The binder covers one face of a helix on its target, a minimal CRISPR polymerase domain-containing protein from an unclassified Flavobacterium. This surface mixes greasy isoleucine and leucine side chains with polar and charged ones, and nearby strands and loops form its rim. The binder is a 65-residue miniprotein with three helices.

Target sequence: MHNIYIRIDCDNVGDKIEFALYNDDPETAQKISDSIKINIKWLIDNMNQISKGKVLLIGSDDILFETNEEFFNIQKLENLRQEFFMKTNITLSIGVGISIIDALTNLNIAKISGKNRIILNRHSL

Starting binder: MSREERYLEIYRDAARISKEYKAGKLSEDELREKLYELAELGVKEFGALELLEIFSRVADEVVAQ

Backbone model:
């Protein structure tokens, strides 16, 4: 039985905030920032519902979640990614791995490949 | 080599490998292997959080082309 690490990033949030600031609209920038905080809490609650595990790291627009092979379900994670987009209009890039470095590497692959996807190494899972 | 020079080396290597992948010169598995090697080195040198920032900046540069 292996631990499974799930690294989740909200796509382009920094760009959206910077765009608002560049247009002299700090109220919209703050509104986006506040909305992301609420949405990250929602995401954590839903990760806990689809999998027994724990949050290892909470960032402003990202999380690192730990679970195990027994409770990991790729289709539930994919459904959550799609539900988050339907709720927020923000896509998620997700890396899954059997170590933190593996999950981080796969997250980077997701971003390079065009974002808005889950990357895992099927040979490891 | 200074810490700044090591940072730039990892950034440049990650960018090169990522551009090769986007150009179709590497498979996803080859990309993963090369990035994993850089990540192991970078975590030892800078820790996981700074490595994530490096990789995020590289991905933004490569995708924005």
């Amino acid at each position: 039985m292996h631990n499974i690490y799930i690294r989740i990033d909200c796509d382009n949030v920094g760009d959206k905030i910077e765009f608002a600031l560049y247009n002299d609209d700090p109220e919209t920038a703050q509104k986006i920032s506040d909305s992301i905080k609420i949405n990250i809490k929602w995401l954590i609650d839903n990760m806990n519902q689809i999998s027994k595990g724990k949050v290892l790291l909470i960032g402003s627009d990202d999380i690192l979640f730990e679970t195990n092979e027994e409770f990991f379900n790729i289709q539930k994670l994919e459904n959550l990614r799609q539900e988050f987009f339907m709720k927020t209009n923000i896509t998620l890039s997700i890396g899954v791995g059997i170590s933190i470095i593996d999950a981080l590497t796969n997250l980077n692959i997701a971003k390079i490949s065009g974002k808005n996807r889950i990357i895992l190494n099927r040979h490891s899972l | 080599m200074s810490r700044e020079e090591r940072y730039l080396e990892i950034y440049r290597d990650a960018a090169r490998i990522s551009k090769e992948y986007k150009a179709g010169k590497l498979s996803e598995d080859e990309l993963r292997e090369k990035l994993y090697e850089l990540a192991e080195l970078g975590v030892k040198e800078f820790g996981a959080l700074e490595l994530l920032e490096i990789f995020s900046r590289v991905a933004d540069e490569v995708v924005a082309q």

All structures and binding outcomes here come from computation, and none has been measured in a lab.

At the start, the binder's first helix rests on the target's I112. Its second runs past I109, N106, D102 and I101, and its third meets L104, N108, K111 and I112. Apart from R7, every target residue mentioned is numbered 99 or higher, and the other numbers belong to the binder. Each design is built on the running best, initially the starting sequence, and compared with it.

True or false: R32A weakens the predicted binding? R32, on the binder's second helix, hydrogen bonds to the target's N106 and lies against I109 and N121. True, it is predicted to be weaker. The model can no longer place the binder with confidence, so there are no new contacts to read. Alanine has neither arginine's reach nor its hydrogen-bonding tip, and either could matter.

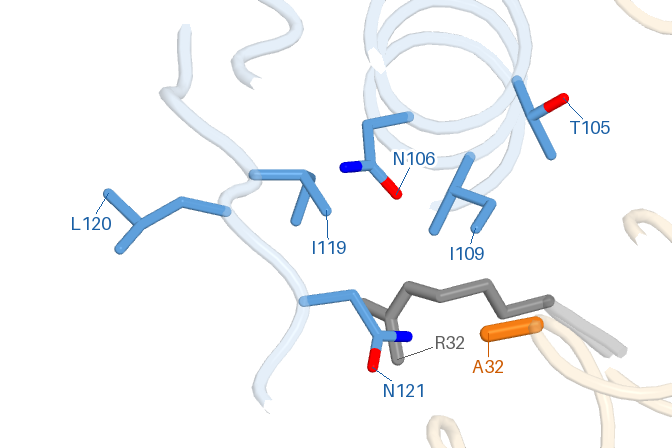
R32A near the target's N106, I109 and N121, with the old side chain in gray, the new one in orange and target residues in blue. In every panel, a dashed line is a polar contact in that particular model; only those that persist from model to model count as bonds in the text.

Does E28F/L35Q/A48V weaken or strengthen the modelled association? On the second helix, E28 rests on the target's I109, while L35 only grazes T105, I109 and I112. A48, on the third, has no lasting contact. Together they weaken it in the model. F28 still meets I109, Q35 hydrogen bonds to N108, and V48 brushes I100 and L104. However, the binder's Y21 and K22 let go of I112, and Y21 loses its hydrogen bond to S113. Those first-helix losses may outweigh the gains.

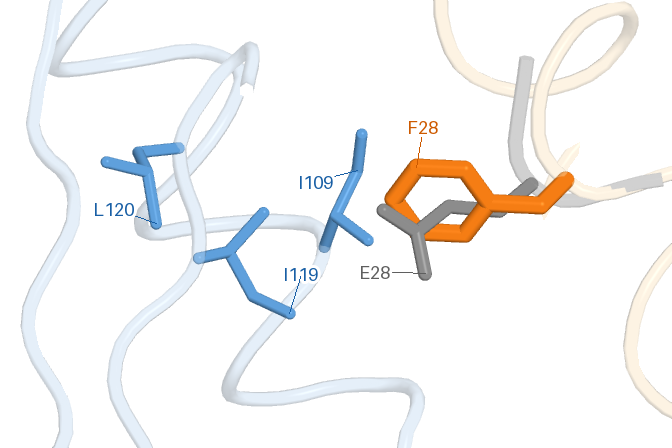
E28F beside the target's I109, I119 and L120.

Would you keep K19L/E28P/E37A or drop it? Of the three original residues, only E28 holds steadily to the target, at I109. Drop it, as predicted binding suffers. None of the new side chains makes a stable contact, and the links from Y21 to the target's S113 and from K22 to I112 disappear. Proline is a plausible cause, since it gives up the I109 contact and constrains the backbone, but it does not come alone.

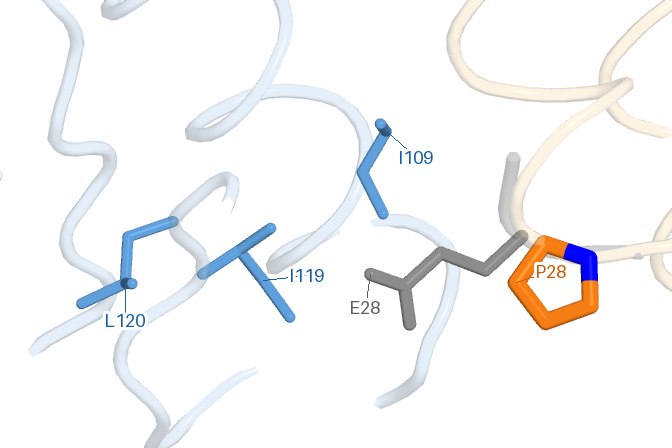
E28P shown with the target's I109, I119 and L120.

How does R32Q compare with the running best? It replaces the arginine that reaches the target's N106, I109 and N121. It probably underperforms, and the model finds no convincing placement. Glutamine can hydrogen bond, but it is shorter and uncharged, which suggests that polarity alone is not enough here.

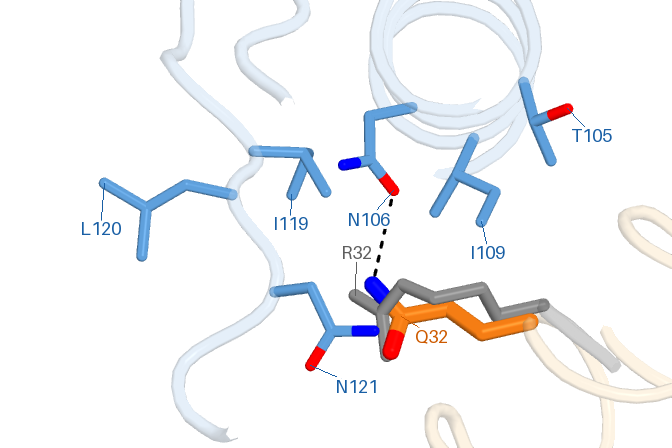
R32Q facing the target's N106, I109 and N121.

What does K22W/R32N/Y36V do to predicted affinity? K22, on the first helix, touches the target's I112. R32 bonds to N106, and Y36, a turn further along the second helix, covers I101 and D102. Predicted affinity falls sharply, and the binder's position becomes uncertain. Losing R32 is already costly by itself, and the other substitutions may add to that. The running best is still the starting sequence.

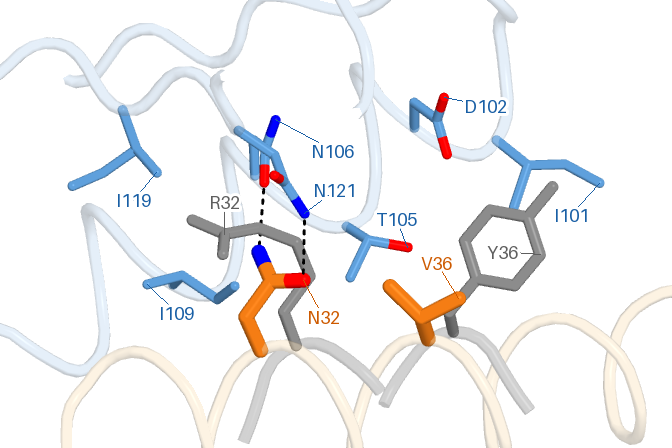
R32N and Y36V with the target's I101, D102, N106 and I109.

True or false: S18W makes this a weaker binder in the model? S18 is a small first-helix residue that touches the target's I112. False, it is predicted to be stronger. The tryptophan spreads across T105, N108, I109 and I112, and its broad ring probably buries surface that serine leaves open. The binder shifts, so that Y21 gains I109, Y36 hydrogen bonds to D102, and L52 meets I100. Y21 gives up its bond to S113, and R32 leaves I109. S18W is carried forward into the running best.

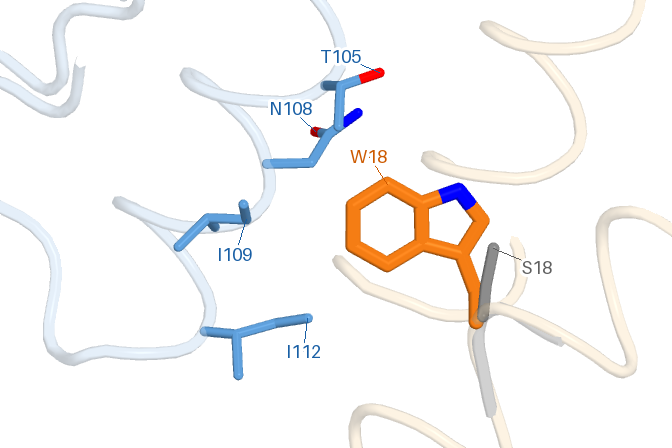
S18W among the target's T105, N108, I109 and I112.

Does Y36W/F55M/V63I strengthen or weaken the predicted association? Y36 now lies on the target's I101 and D102 and hydrogen bonds to the latter. On the third helix, F55 touches I101, and V63 sits against N108, K111 and I112. The predicted association is much weaker. I63 keeps valine's contacts, but W36 only skims S99 and D102, M55 hardly reaches L104, and W18 slips off I112. Losing the tyrosine's hydrogen bond and both rings' hold on I101 is a likely explanation, though the substitutions cannot be separated.

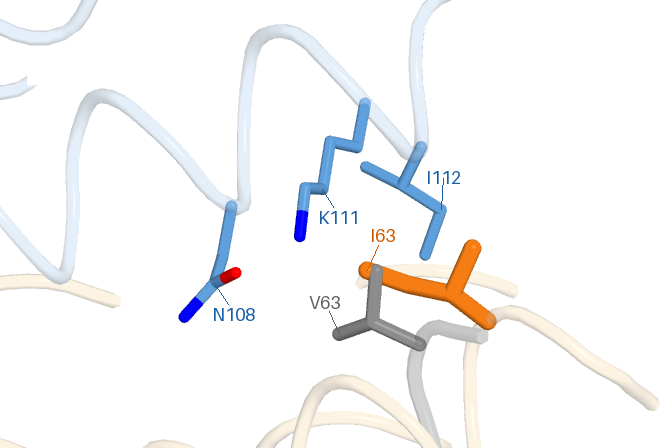
V63I next to the target's N108, K111 and I112.

Is F55V one to keep or to drop? It changes only the phenylalanine that rests on the target's I101. Drop it, because modelled binding suffers badly. No reliable arrangement of the complex emerges. Valine is much smaller and less comfortable in a helix, so it may leave a gap at the interface or within the binder's own core.

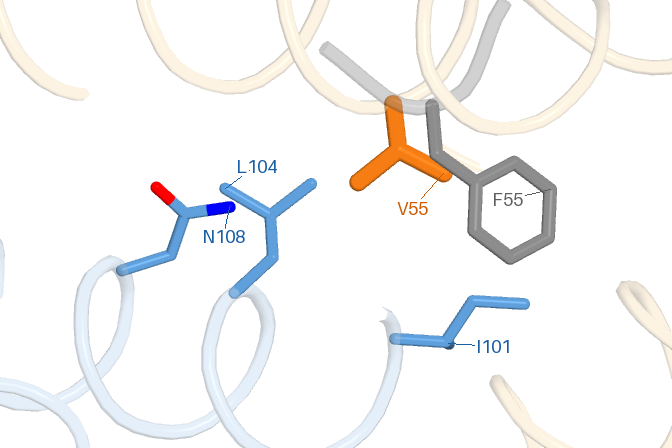
F55V near the target's I101, L104 and N108.

How does K22M/E28L/V63Y fare against the running best? K22 touches the target's I112, E28 touches I109, and V63 nestles against N108, K111 and I112. It is expected to underperform by a wide margin, and the model cannot settle on how it docks. Tyrosine may be too bulky for valine's niche, but with a change on every helix and no contacts to inspect, that remains a guess.

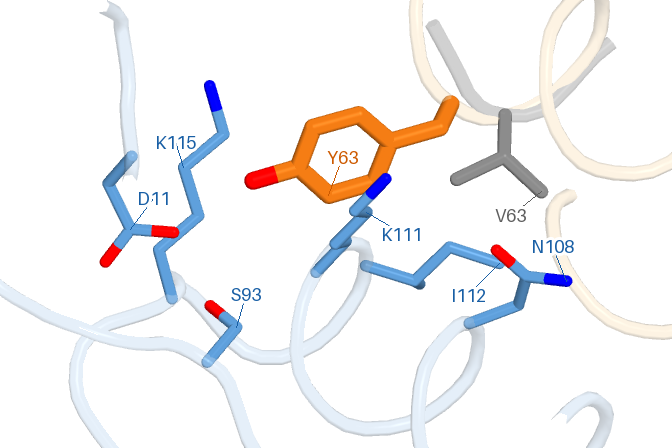
V63Y with the target's N108, K111, I112 and K115.

What happens to predicted affinity with L49I/L52F/V58A? All three positions lie on the third helix, where L52 touches the target's I100 and the other two have no regular partner on the target. Predicted affinity rises greatly. F52 lies on I101, while I49 and A58 stay out of the interface. Further along, S56 now meets L104 and hydrogen bonds to N108, and A59 also reaches N108. W18 loses T105, and Y36 keeps its hydrogen bond to D102 but no longer presses against that residue or I101. The third helix appears to seat better, perhaps through the new ring, perhaps through changes inside the binder. All three substitutions join S18W in the running best.

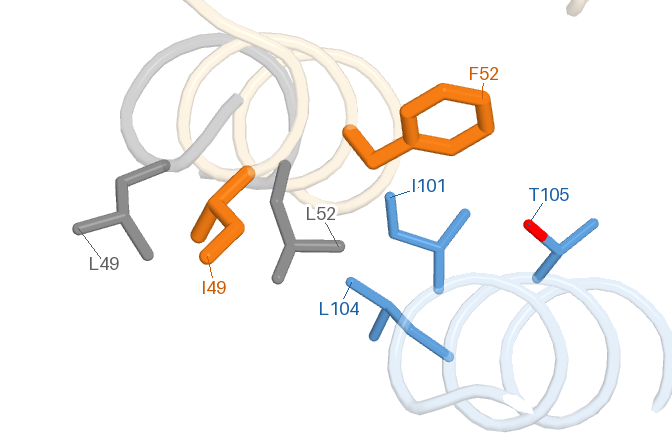
L52F and L49I with the target's I101, L104 and T105.

True or false: S56N lowers the predicted binding strength? S56 sits against the target's L104 and hydrogen bonds to N108. True, the prediction is far weaker. Asparagine still touches L104 but does not make the bond to N108. The binder shifts, breaking the salt bridge between its D60 and the target's K111 and taking V62 off I112. Even a modestly larger side chain seems to disturb the close fit of the third helix.

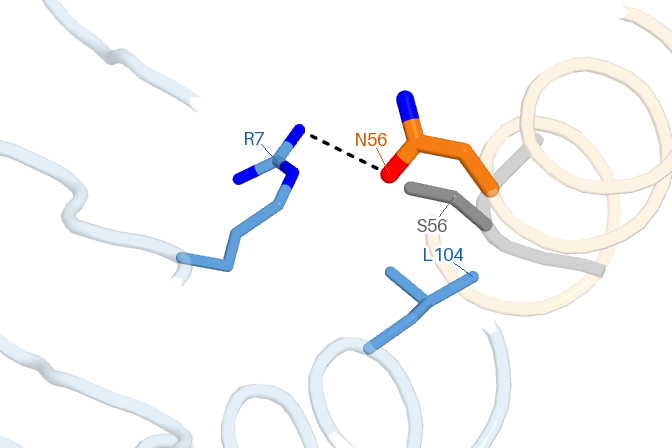
S56N beside the target's R7 and L104.

Does E53V weaken or strengthen the computed association? E53, on the third helix, only brushes the target's R7 and L104. The computed association weakens. Valine makes no lasting contact, and the binder moves. W18 and L35 gain T105, but K22 leaves I112, F52 leaves I101, and S56 loses its bond to N108. Glutamate may offer a loose attraction to R7, or simply suit the helix better, though so faint a contact does not fully explain the result.

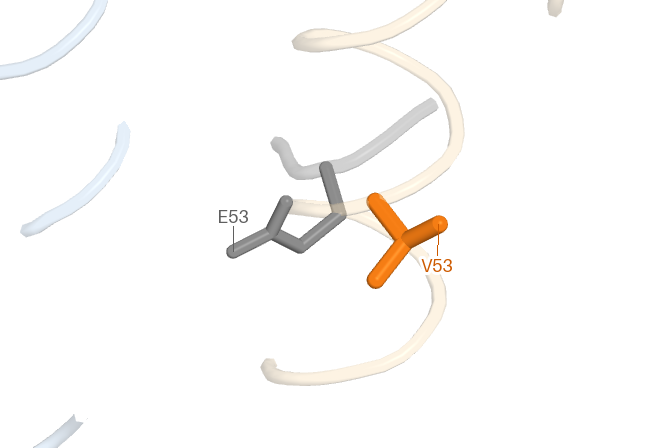
E53V, with no target residue close enough to be drawn.

Would you keep or drop D29E/F52L/E53K? D29, on the second helix, has no stable target contact, F52 rests on the target's I101, and E53 skirts R7 and L104. Drop it, since predicted binding is much poorer. E29 and K53 do not engage the target. The restored leucine touches I100, I101 and L104, yet S56 loses both L104 and N108, and V62 loses I112. Wider contact at position 52 does not seem to make up for losses along the helix, and a lysine near R7 could add repulsion.

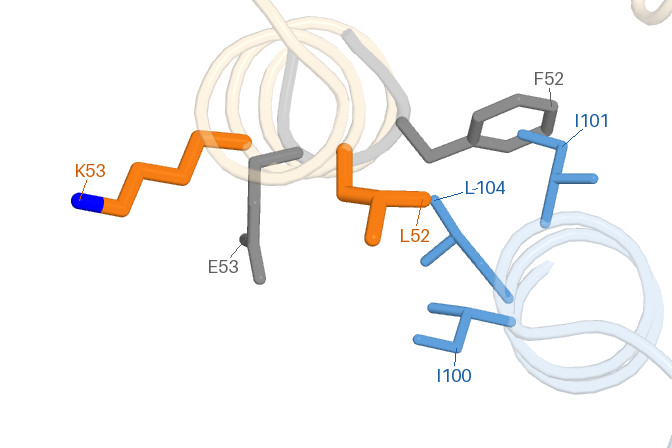
F52L and E53K with the target's I100, I101 and L104.

How does S56I measure up to the running best? It replaces the serine that touches the target's L104 and bonds to N108. It probably falls far short. Isoleucine keeps the L104 contact but has no hydroxyl for N108, and the links from D60 to K111 and from V62 to I112 vanish again. A polar and a greasy replacement do the same damage, which points to serine's small size and well-placed hydroxyl.

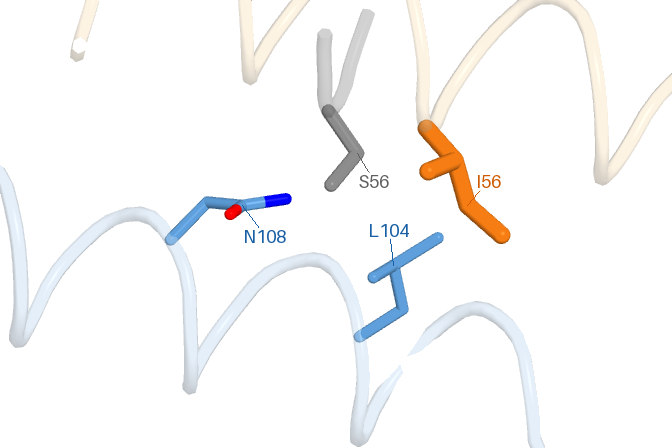
S56I next to the target's L104 and N108.

What does F52W/S56R/A59V do to the expected affinity? Along the third helix, F52 meets the target's I101, S56 meets L104 and N108, and A59 meets N108 and I112. Expected affinity drops steeply. W52 spans I100, I101 and L104, and V59 adds K111 to alanine's contacts, but R56 finds no steady partner. Losing the serine could be enough, given the other substitutions at that position, although all three side chains add bulk to a close-fitting face.

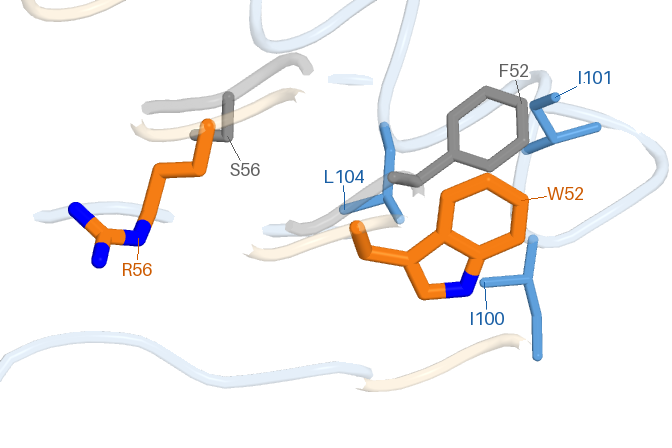
F52W and S56R with the target's I100, I101 and L104.

True or false: A59D weakens binding in the model? A59 tucks against the target's N108 and I112. True, modelled binding is much weaker. Aspartate hydrogen bonds to N108 but loses I112, and the binder shifts, pulling K22 from I112, F52 from I101 and S56 from L104. The new bond probably cannot pay for forcing a larger, charged group into a snug and partly greasy spot.

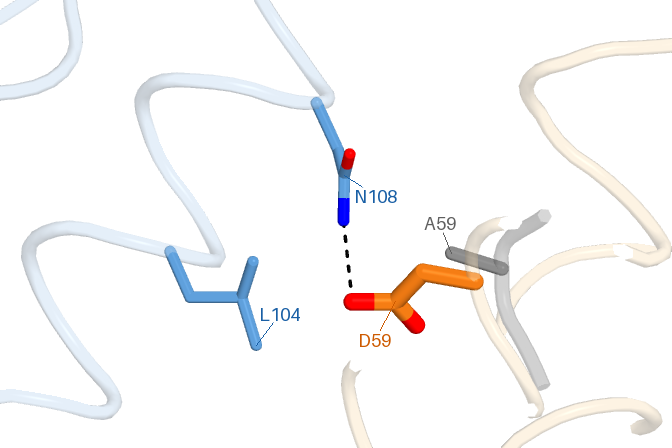
A59D near the target's L104 and N108.

Does L31R/L35I/V63A strengthen or weaken the predicted association? On the second helix, L31 lies on the target's I109 and L35 just reaches T105, while V63 touches K111 and I112. The prediction weakens greatly, leaving no trustworthy model of the complex. Putting a charge against I109 and trimming the contact with I112 could each hurt, but their effects are not separated.

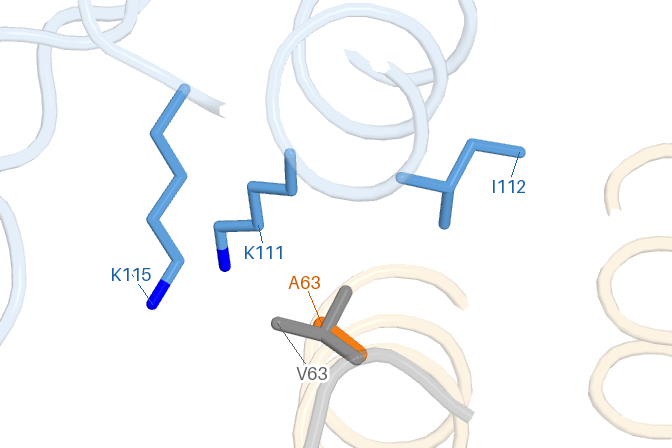
V63A with the target's K111, I112 and K115.

Would you keep E28P by itself, or drop it? E28 still leans on the target's I109, near the start of the binder's second helix. Drop it, as predicted binding suffers heavily. Proline only grazes I109, and the third helix loses the links from F52 to I101, S56 to N108 and D60 to K111. A shorter side chain and a stiffer backbone may alter how the whole binder sits, though the local contacts do not account for such distant losses.

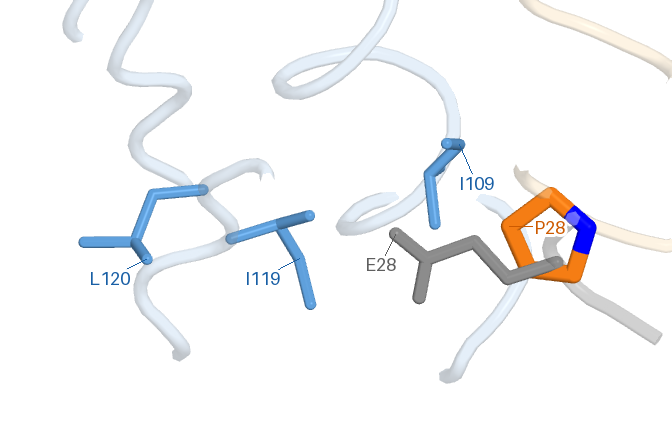
E28P alongside the target's I109, I119 and L120.

How does R32L/F52V/D60N compare with the running best? R32 bonds to the target's N106 and touches N121, F52 lies on I101, and D60 forms a salt bridge with K111. It is predicted to do far worse, with no dependable docking position. A hydrogen-bonding tip, an aromatic ring and a negative charge all disappear together, so none can be singled out, though the result agrees with the other replacements of R32.

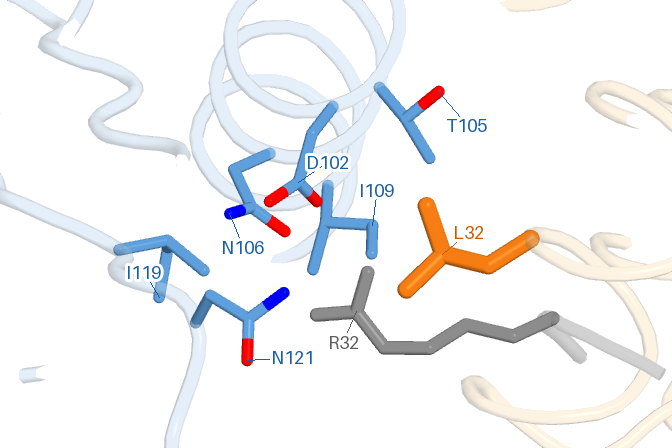
R32L facing the target's N106, I109 and N121.

The best design overall is S18W/L49I/L52F/V58A. It has a confidently modelled interface and is predicted to bind far better than the start.

Final sequence: MSREERYLEIYRDAARIWKEYKAGKLSEDELREKLYELAELGVKEFGAIELFEIFSRAADEVVAQ

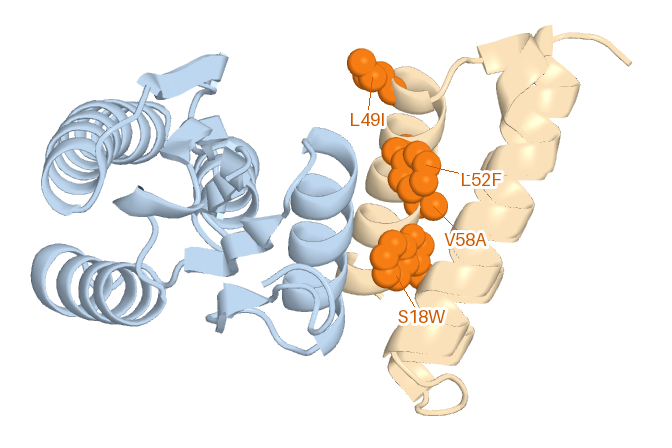
The whole final complex, with the target in pale blue, the binder in pale orange and the side chains that differ from the start as orange spheres.

The predictions favor a binder that covers the target's I109 and I112 with nonpolar surface. A large aromatic at position 18 does this well, supported by Y21, K22, E28, L31, V62 and V63. At the other end of the patch, they favor phenylalanine at 52 against I101, although its benefit appears only together with I49 and A58. F55 also looks worth keeping, even though it has no steady target contact in the final model.

The polar partners in the favored design are R32 for the target's N106, Y36 for D102, S56 for N108 and D60 for K111. The evidence is clearest for the long arginine at 32 and the small serine at 56, each of which beats the single substitutions tried there. Position 59 seems to need a small, uncharged side chain. The predictions argue against enlarging 56, putting aspartate at 59, introducing proline at 28, or using valine at 53 or 55. They also suggest caution about any added contact or hydrogen bond that pulls the rest of the binder out of place.